# Substitutions in a nanobody against a 2'-5' RNA ligase family protein

The target is a 2'-5' RNA ligase family protein from Microbacteriaceae, or possibly one domain of it: MKHMVIVAPLEPLTVGESFVVPKFPLHMTLLPPFRVECDWLELSAVVEAIADGTGCLVVDVVGQEGFGPGGGIMVSLVRATDSLLNVHLGLTEALRPLGWTAQEADYNGSGFRPHITGNNEEQVLRGQHFILGEMAIVEMLDLPTVRATYQLSGEGGPTE

The starting binder is a nanobody (VHH): QVQLVESGGGLVQAGGSLRLSCAASGRNFSILLMGWFRQAPGKERDIVAAIGIRKGTAYYADSVKGRFTISRDNAKNTVYLQMNSLKPEDTAVYYCNALFENPKTGRPEFSWGQGTQVTVSS

Residues are numbered sequentially along each chain, without an antibody numbering scheme. Every structure and outcome here is computed, so each verdict describes predicted interface quality that no experiment has checked.

The site is mostly helical and mixes nonpolar and acidic side chains. The binder's framework residues F37 and I47 lie against target E42, with I47 also reaching L41, while L33 in CDR1 covers target A45 and V46. In CDR2, T57 and Y59 hydrogen-bond to target E48, and R54 and K55 meet target D52. In CDR3, P108 rests on target I50, G90 and A94, and F110 on target P97. All substitutions are in the binder.

## Trial 1: G106M

What does G106M in CDR3 do to the starting design?

Prediction: It outperforms the start in silico and becomes the running best. Neither the glycine nor the methionine touches the target steadily in these two designs, so the contacts do not explain the gain.

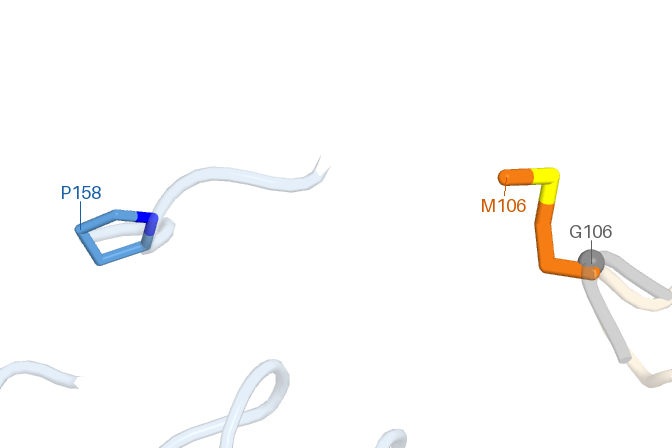
G106M near target P158, with the old residue in gray, the new side chain in orange and the target in blue. Dashes in these pictures mark polar contacts in a single prediction; only those that persist from model to model count as bonds in the text.

## Trial 2: L33R

How does L33R in CDR1 compare with the running best?

Prediction: It is a large predicted loss and is dropped. The leucine covers target A45, V46 and A49, whereas the arginine variant cannot be placed reliably. That nonpolar patch probably offers a buried charge nothing to pair with.

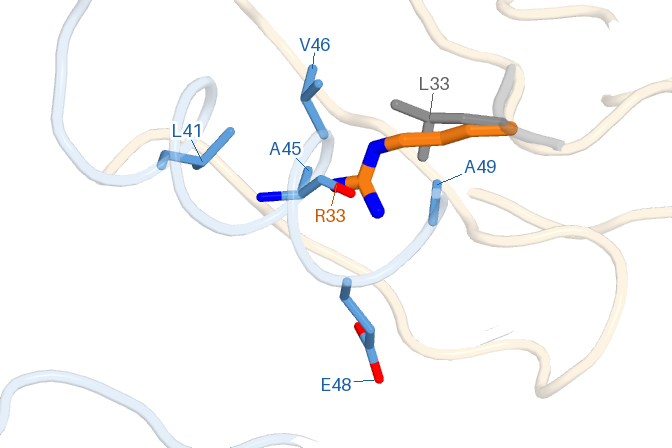
L33R, overlaid on the earlier pose, with target A45, V46 and A49.

## Trial 3: R54S

What follows when R54S shortens a CDR2 side chain?

Prediction: The substitution is predicted to destabilize the complex greatly, so R54 stays. The arginine lies against target D52, and with serine no dependable binding mode emerges. Both length and positive charge may matter beside this aspartate.

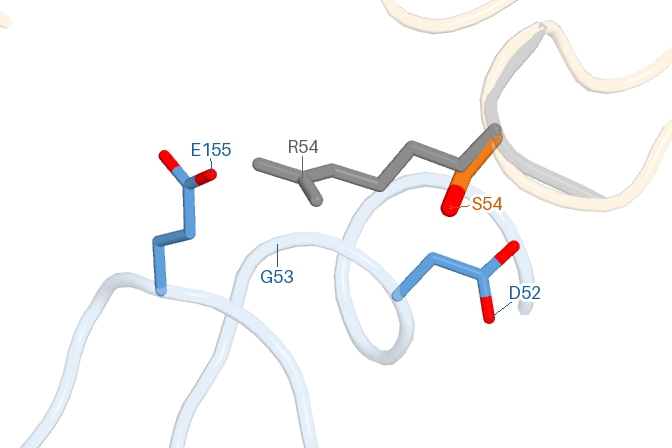
R54S, overlaid on the earlier pose, with target D52, G53 and E155.

## Trial 4: K55A

How does K55A, at the next CDR2 position, fare?

Prediction: It underperforms by a wide margin in silico and is not kept. The lysine touches target D52 and forms a salt bridge with it, while the alanine variant has no convincing placement. In this background, the loop seems to rely on that charge pairing.

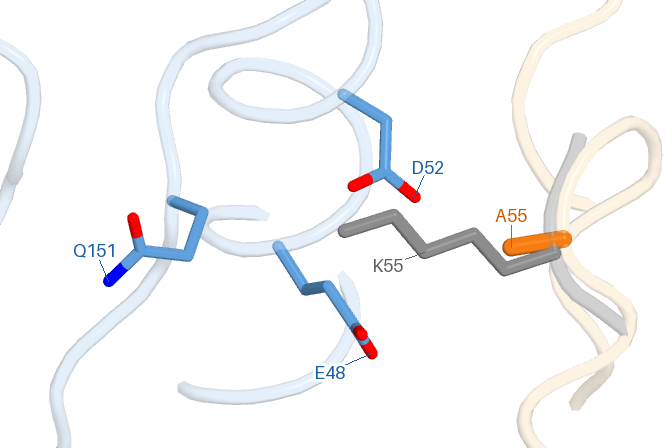
K55A, overlaid on the earlier pose, with target E48, D52 and Q151.

## Trial 5: L33I/R54Y/P108H

What comes of L33I/R54Y/P108H, one substitution in each CDR?

Prediction: A large predicted loss leaves the running best in place. Beforehand, binder L33 covers the patch around target V46, R54 meets target D52, and P108 sits on target I50, G90, E93 and A94. The variant's position is uncertain. Altered branching, a lost charge or the bulkier histidine could each be responsible.

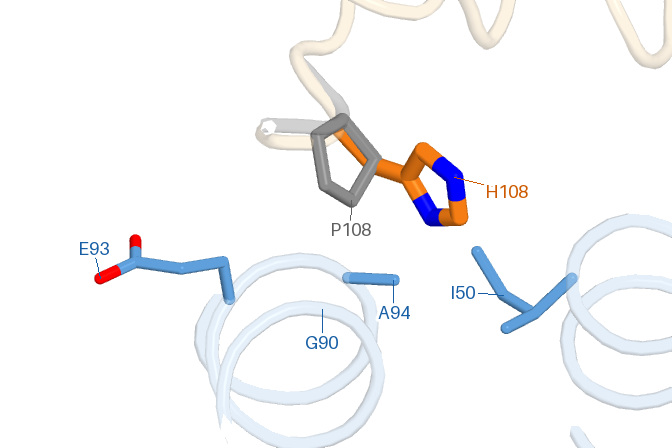
P108H, overlaid on the earlier pose, with target I50, G90, E93 and A94.

## Trial 6: K55A/F100W/P108V

Does K55A/F100W/P108V, spanning CDR2 and CDR3, help or hurt?

Prediction: The set is predicted to destabilize the complex severely and is discarded. It removes the lysine that pairs with target D52, enlarges a residue with no steady contact and replaces the proline lying on target A94. No reliable complex results. K55A alone is similarly costly, so little can be inferred about its companions.

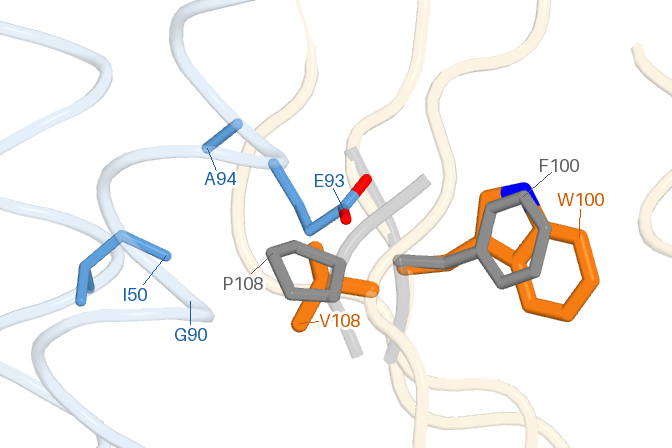
P108V and F100W, overlaid on the earlier pose, with target I50, G90, E93 and A94.

## Trial 7: K55A/P108V

How does K55A/P108V do with binder F100 left alone?

Prediction: The pair brings a large predicted loss and is set aside. The salt bridge to target D52 is again removed, and the model is too uncertain to show whether valine takes over the proline's contacts. A loss of this size evidently does not require F100W.

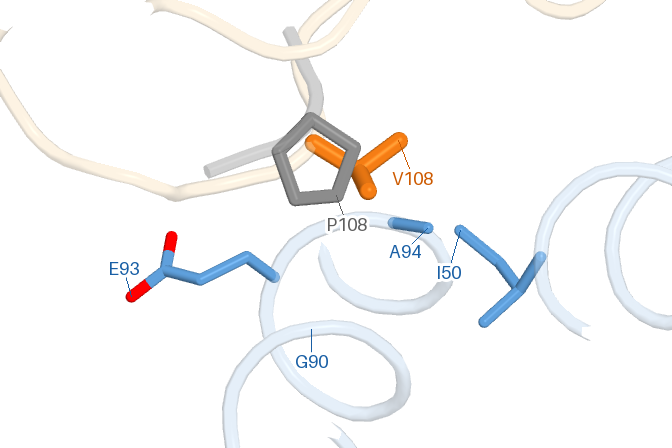
P108V, overlaid on the earlier pose, with target I50, G90, E93 and A94.

## Trial 8: T57N/L99P

What is the effect of T57N/L99P, in CDR2 and CDR3?

Prediction: It underperforms heavily in silico, and the running best stands. Binder T57 hydrogen-bonds to target E48, and L99 only grazes target V46, A49, I50 and A94. The variant finds no clear fit. Asparagine may misplace the hydrogen bond, or proline may distort the base of CDR3.

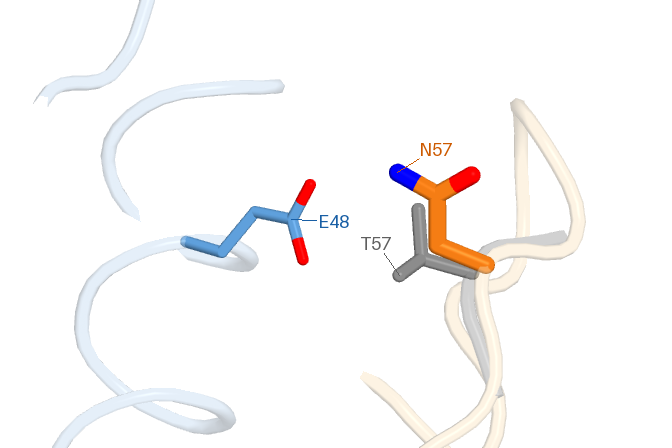
T57N, overlaid on the earlier pose, with target E48.

## Trial 9: K55Y/L99I

Where does K55Y/L99I leave the design?

Prediction: The predicted loss is large, and neither substitution is kept. Tyrosine cannot reproduce the lysine's salt bridge to target D52, and isoleucine reshapes a lightly contacting CDR3 side chain. The variant cannot be positioned with confidence, and either change could be the cause.

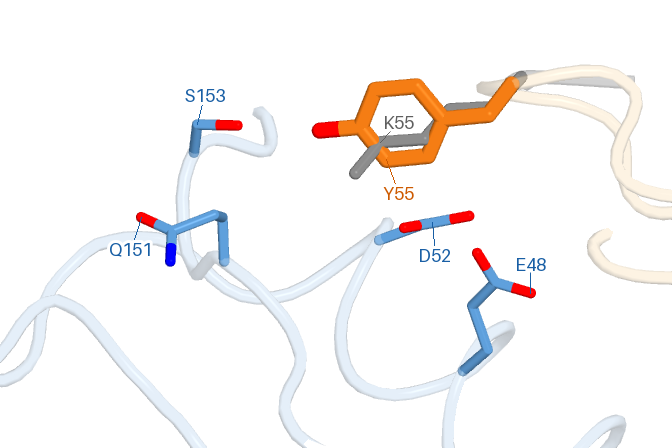
K55Y, overlaid on the earlier pose, with target E48, D52, Q151 and S153.

## Trial 10: P108E/F110L

How does the complex respond to P108E/F110L in CDR3?

Prediction: The pair is predicted to destabilize it sharply and is rejected. Binder P108 and F110 together cover target I50, G90, E93, A94 and P97, and no trustworthy arrangement replaces this one. Glutamate may be repelled by target E93, and leucine may cover less than the aromatic ring.

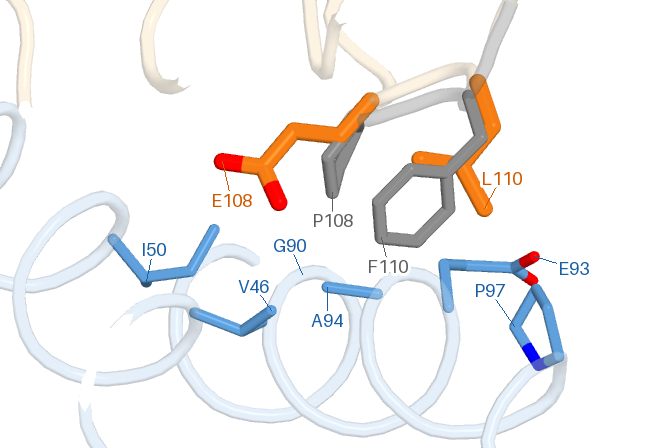
P108E and F110L, overlaid on the earlier pose, with target G90, E93, A94 and P97.

## Trial 11: R54G/T57Q/L99G

What happens with R54G/T57Q/L99G, across CDR2 and CDR3?

Prediction: This design underperforms badly in silico and goes no further. The glycines remove the side chain lying on target D52 and the one brushing the nonpolar surface, while glutamine lengthens a partner of target E48. The binding mode is unresolved, perhaps through lost contacts, added flexibility or both.

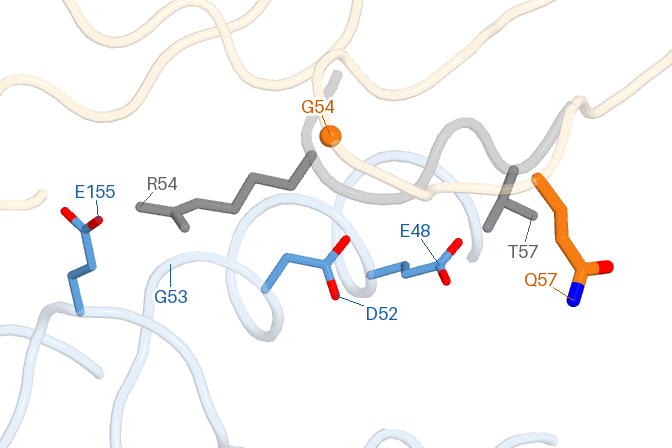
R54G and T57Q, overlaid on the earlier pose, with target E48, D52 and G53.

## Trial 12: G52V/P108V

What results from G52V/P108V, which puts a valine in both CDR2 and CDR3?

Prediction: A large predicted gain makes this the running best, with G106M retained. Binder G52 has no steady contact, but V52 nestles against target E48, A49 and D52. V108 keeps the proline's contacts with target G90, E93 and A94, gives up I50 and adds a backbone hydrogen bond to E93, plausibly because valine has the amide hydrogen that proline lacks.

Nearby, the salt bridge to target D52 passes from binder K55 to R54, which also gains hydrogen bonds to the side chain and backbone of target S153. Neither valine is tested alone, so the credit belongs to the pair.

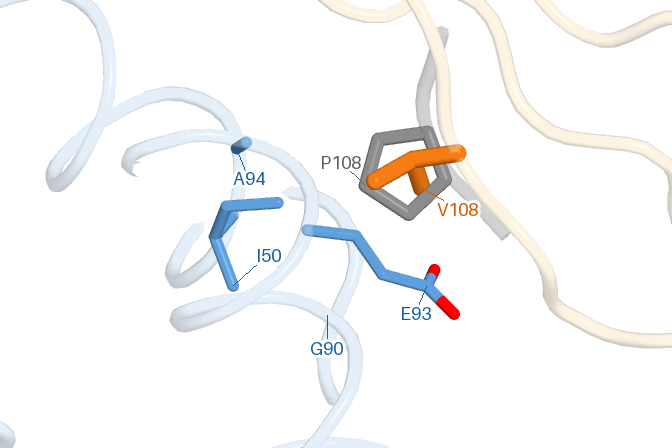
P108V with target I50, G90, E93 and A94.

## Trial 13: K55A/F100W

How does K55A/F100W fare on this new running best?

Prediction: It is predicted to destabilize the complex greatly and is not adopted. Binder K55 now forms a salt bridge with target E48 while still touching D52, and F100 has no lasting contact. The variant lacks a credible placement, possibly because that bridge is gone.

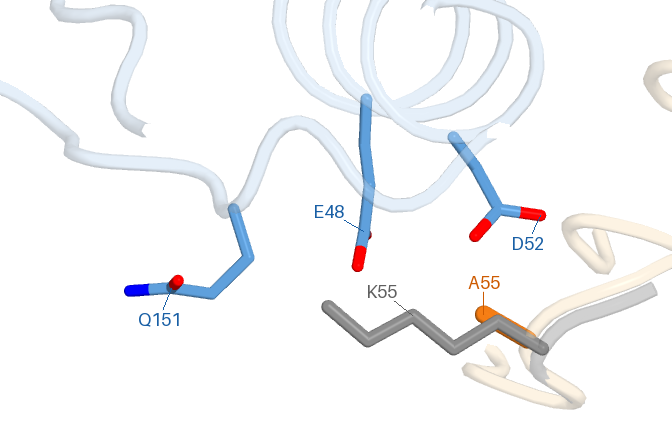
K55A, overlaid on the earlier pose, with target E48, D52 and Q151.

## Trial 14: N28D/A58T/E109D

What does N28D/A58T/E109D, spread over the three CDRs, do?

Prediction: It roughly matches the running best in silico and is not carried forward. None of these positions contacts the target steadily before or after, which probably explains why they tolerate modest changes.

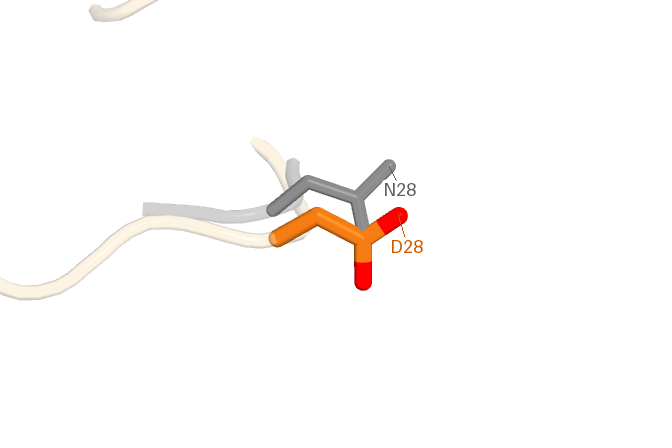
N28D, with no target residue close enough to be drawn.

## Trial 15: L99I

How does L99I in CDR3 perform alone?

Prediction: It is a large predicted loss, so L99 stays. The leucine now rests on target A94, whereas isoleucine touches target V46 instead, and binder V108 stops packing against target E93. Branching closer to the backbone may shift how CDR3 sits on that helix.

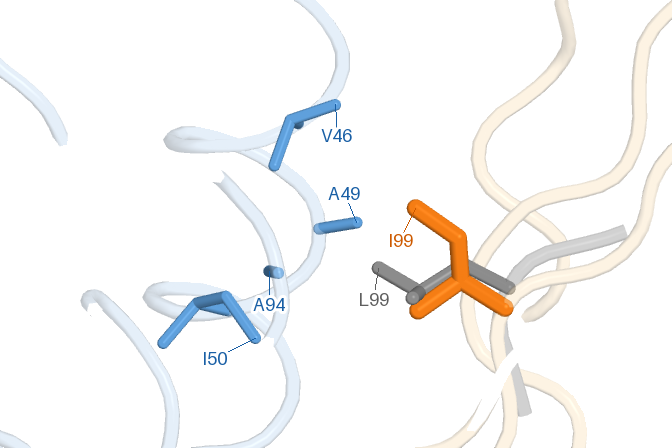
L99I with target V46, A49, I50 and A94.

## Trial 16: K55A

What does K55A do by itself, with both new valines present?

Prediction: It underperforms markedly in silico, far enough to be a large loss, and is dropped. The lysine's salt bridge to target E48 and contact with D52 give way to an uncertain placement. This running best also appears to depend on the lysine, which could account for trial 13.

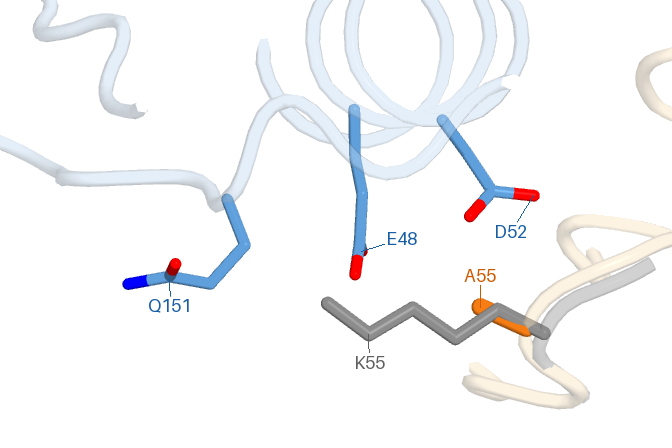
K55A, overlaid on the earlier pose, with target E48, D52 and Q151.

## Trial 17: K55A/E101R/F110W

What comes of K55A/E101R/F110W, spanning CDR2 and CDR3?

Prediction: The set is predicted to stabilize the complex and becomes the running best. Binder A55 loses the salt bridge to target E48 but makes a backbone hydrogen bond to D52. R101 hydrogen-bonds to the backbone of target G53, where glutamate has no steady contact. F110 lies on target A94 and P97; W110 keeps P97, reaches V46 and hydrogen-bonds to the backbone of A94.

Since K55A alone is costly, one or both CDR3 substitutions presumably compensate for it. Arginine in place of glutamate may suit the acidic surroundings, and tryptophan adds both surface and a hydrogen-bond donor.

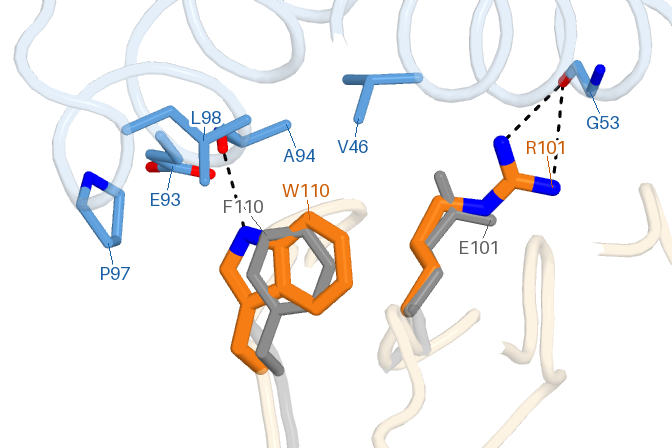
F110W and E101R with target V46, G53, A94 and P97.

## The overall best design

The design from trial 17 carries G52V/K55A/E101R/G106M/P108V/F110W and far outperforms the start in silico: QVQLVESGGGLVQAGGSLRLSCAASGRNFSILLMGWFRQAPGKERDIVAAIVIRAGTAYYADSVKGRFTISRDNAKNTVYLQMNSLKPEDTAVYYCNALFRNPKTMRVEWSWGQGTQVTVSS

In its confidently modelled interface, binder M106 now touches target N86, and the unchanged R107 forms a salt bridge with target E93.

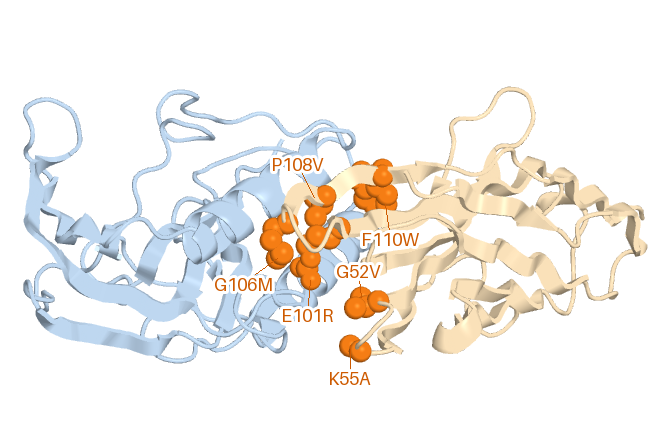
The whole final complex, with the target in pale blue, the binder in pale orange and side chains that differ from the start as orange spheres.

## What this target wants from a binder

The predictions favor nonpolar side chains across the target's helices: binder L33 on A45, V46 and A49, V52 beside A49, L99 and V108 on A94, and an aromatic ring at 110 against P97. Framework F37 and I47 and CDR2 Y59 cover the region around target L41, E42 and A45, although no trial varies them.

Around this core, they favor positive charges and hydrogen-bond donors: binder R54 for target D52 and S153, T57 and Y59 for E48, R101 for the backbone of G53, and R107 for E93.

They disfavor arginine at binder position 33, serine at 54 and even the conservative isoleucine at 99. Histidine or glutamate at 108, amides at 57 and leucine at 110 appear only in losing combinations, so the case against them is weaker. Removing K55 is tolerated only alongside E101R/F110W, and without that pair the predictions favor keeping the lysine near target E48 and D52.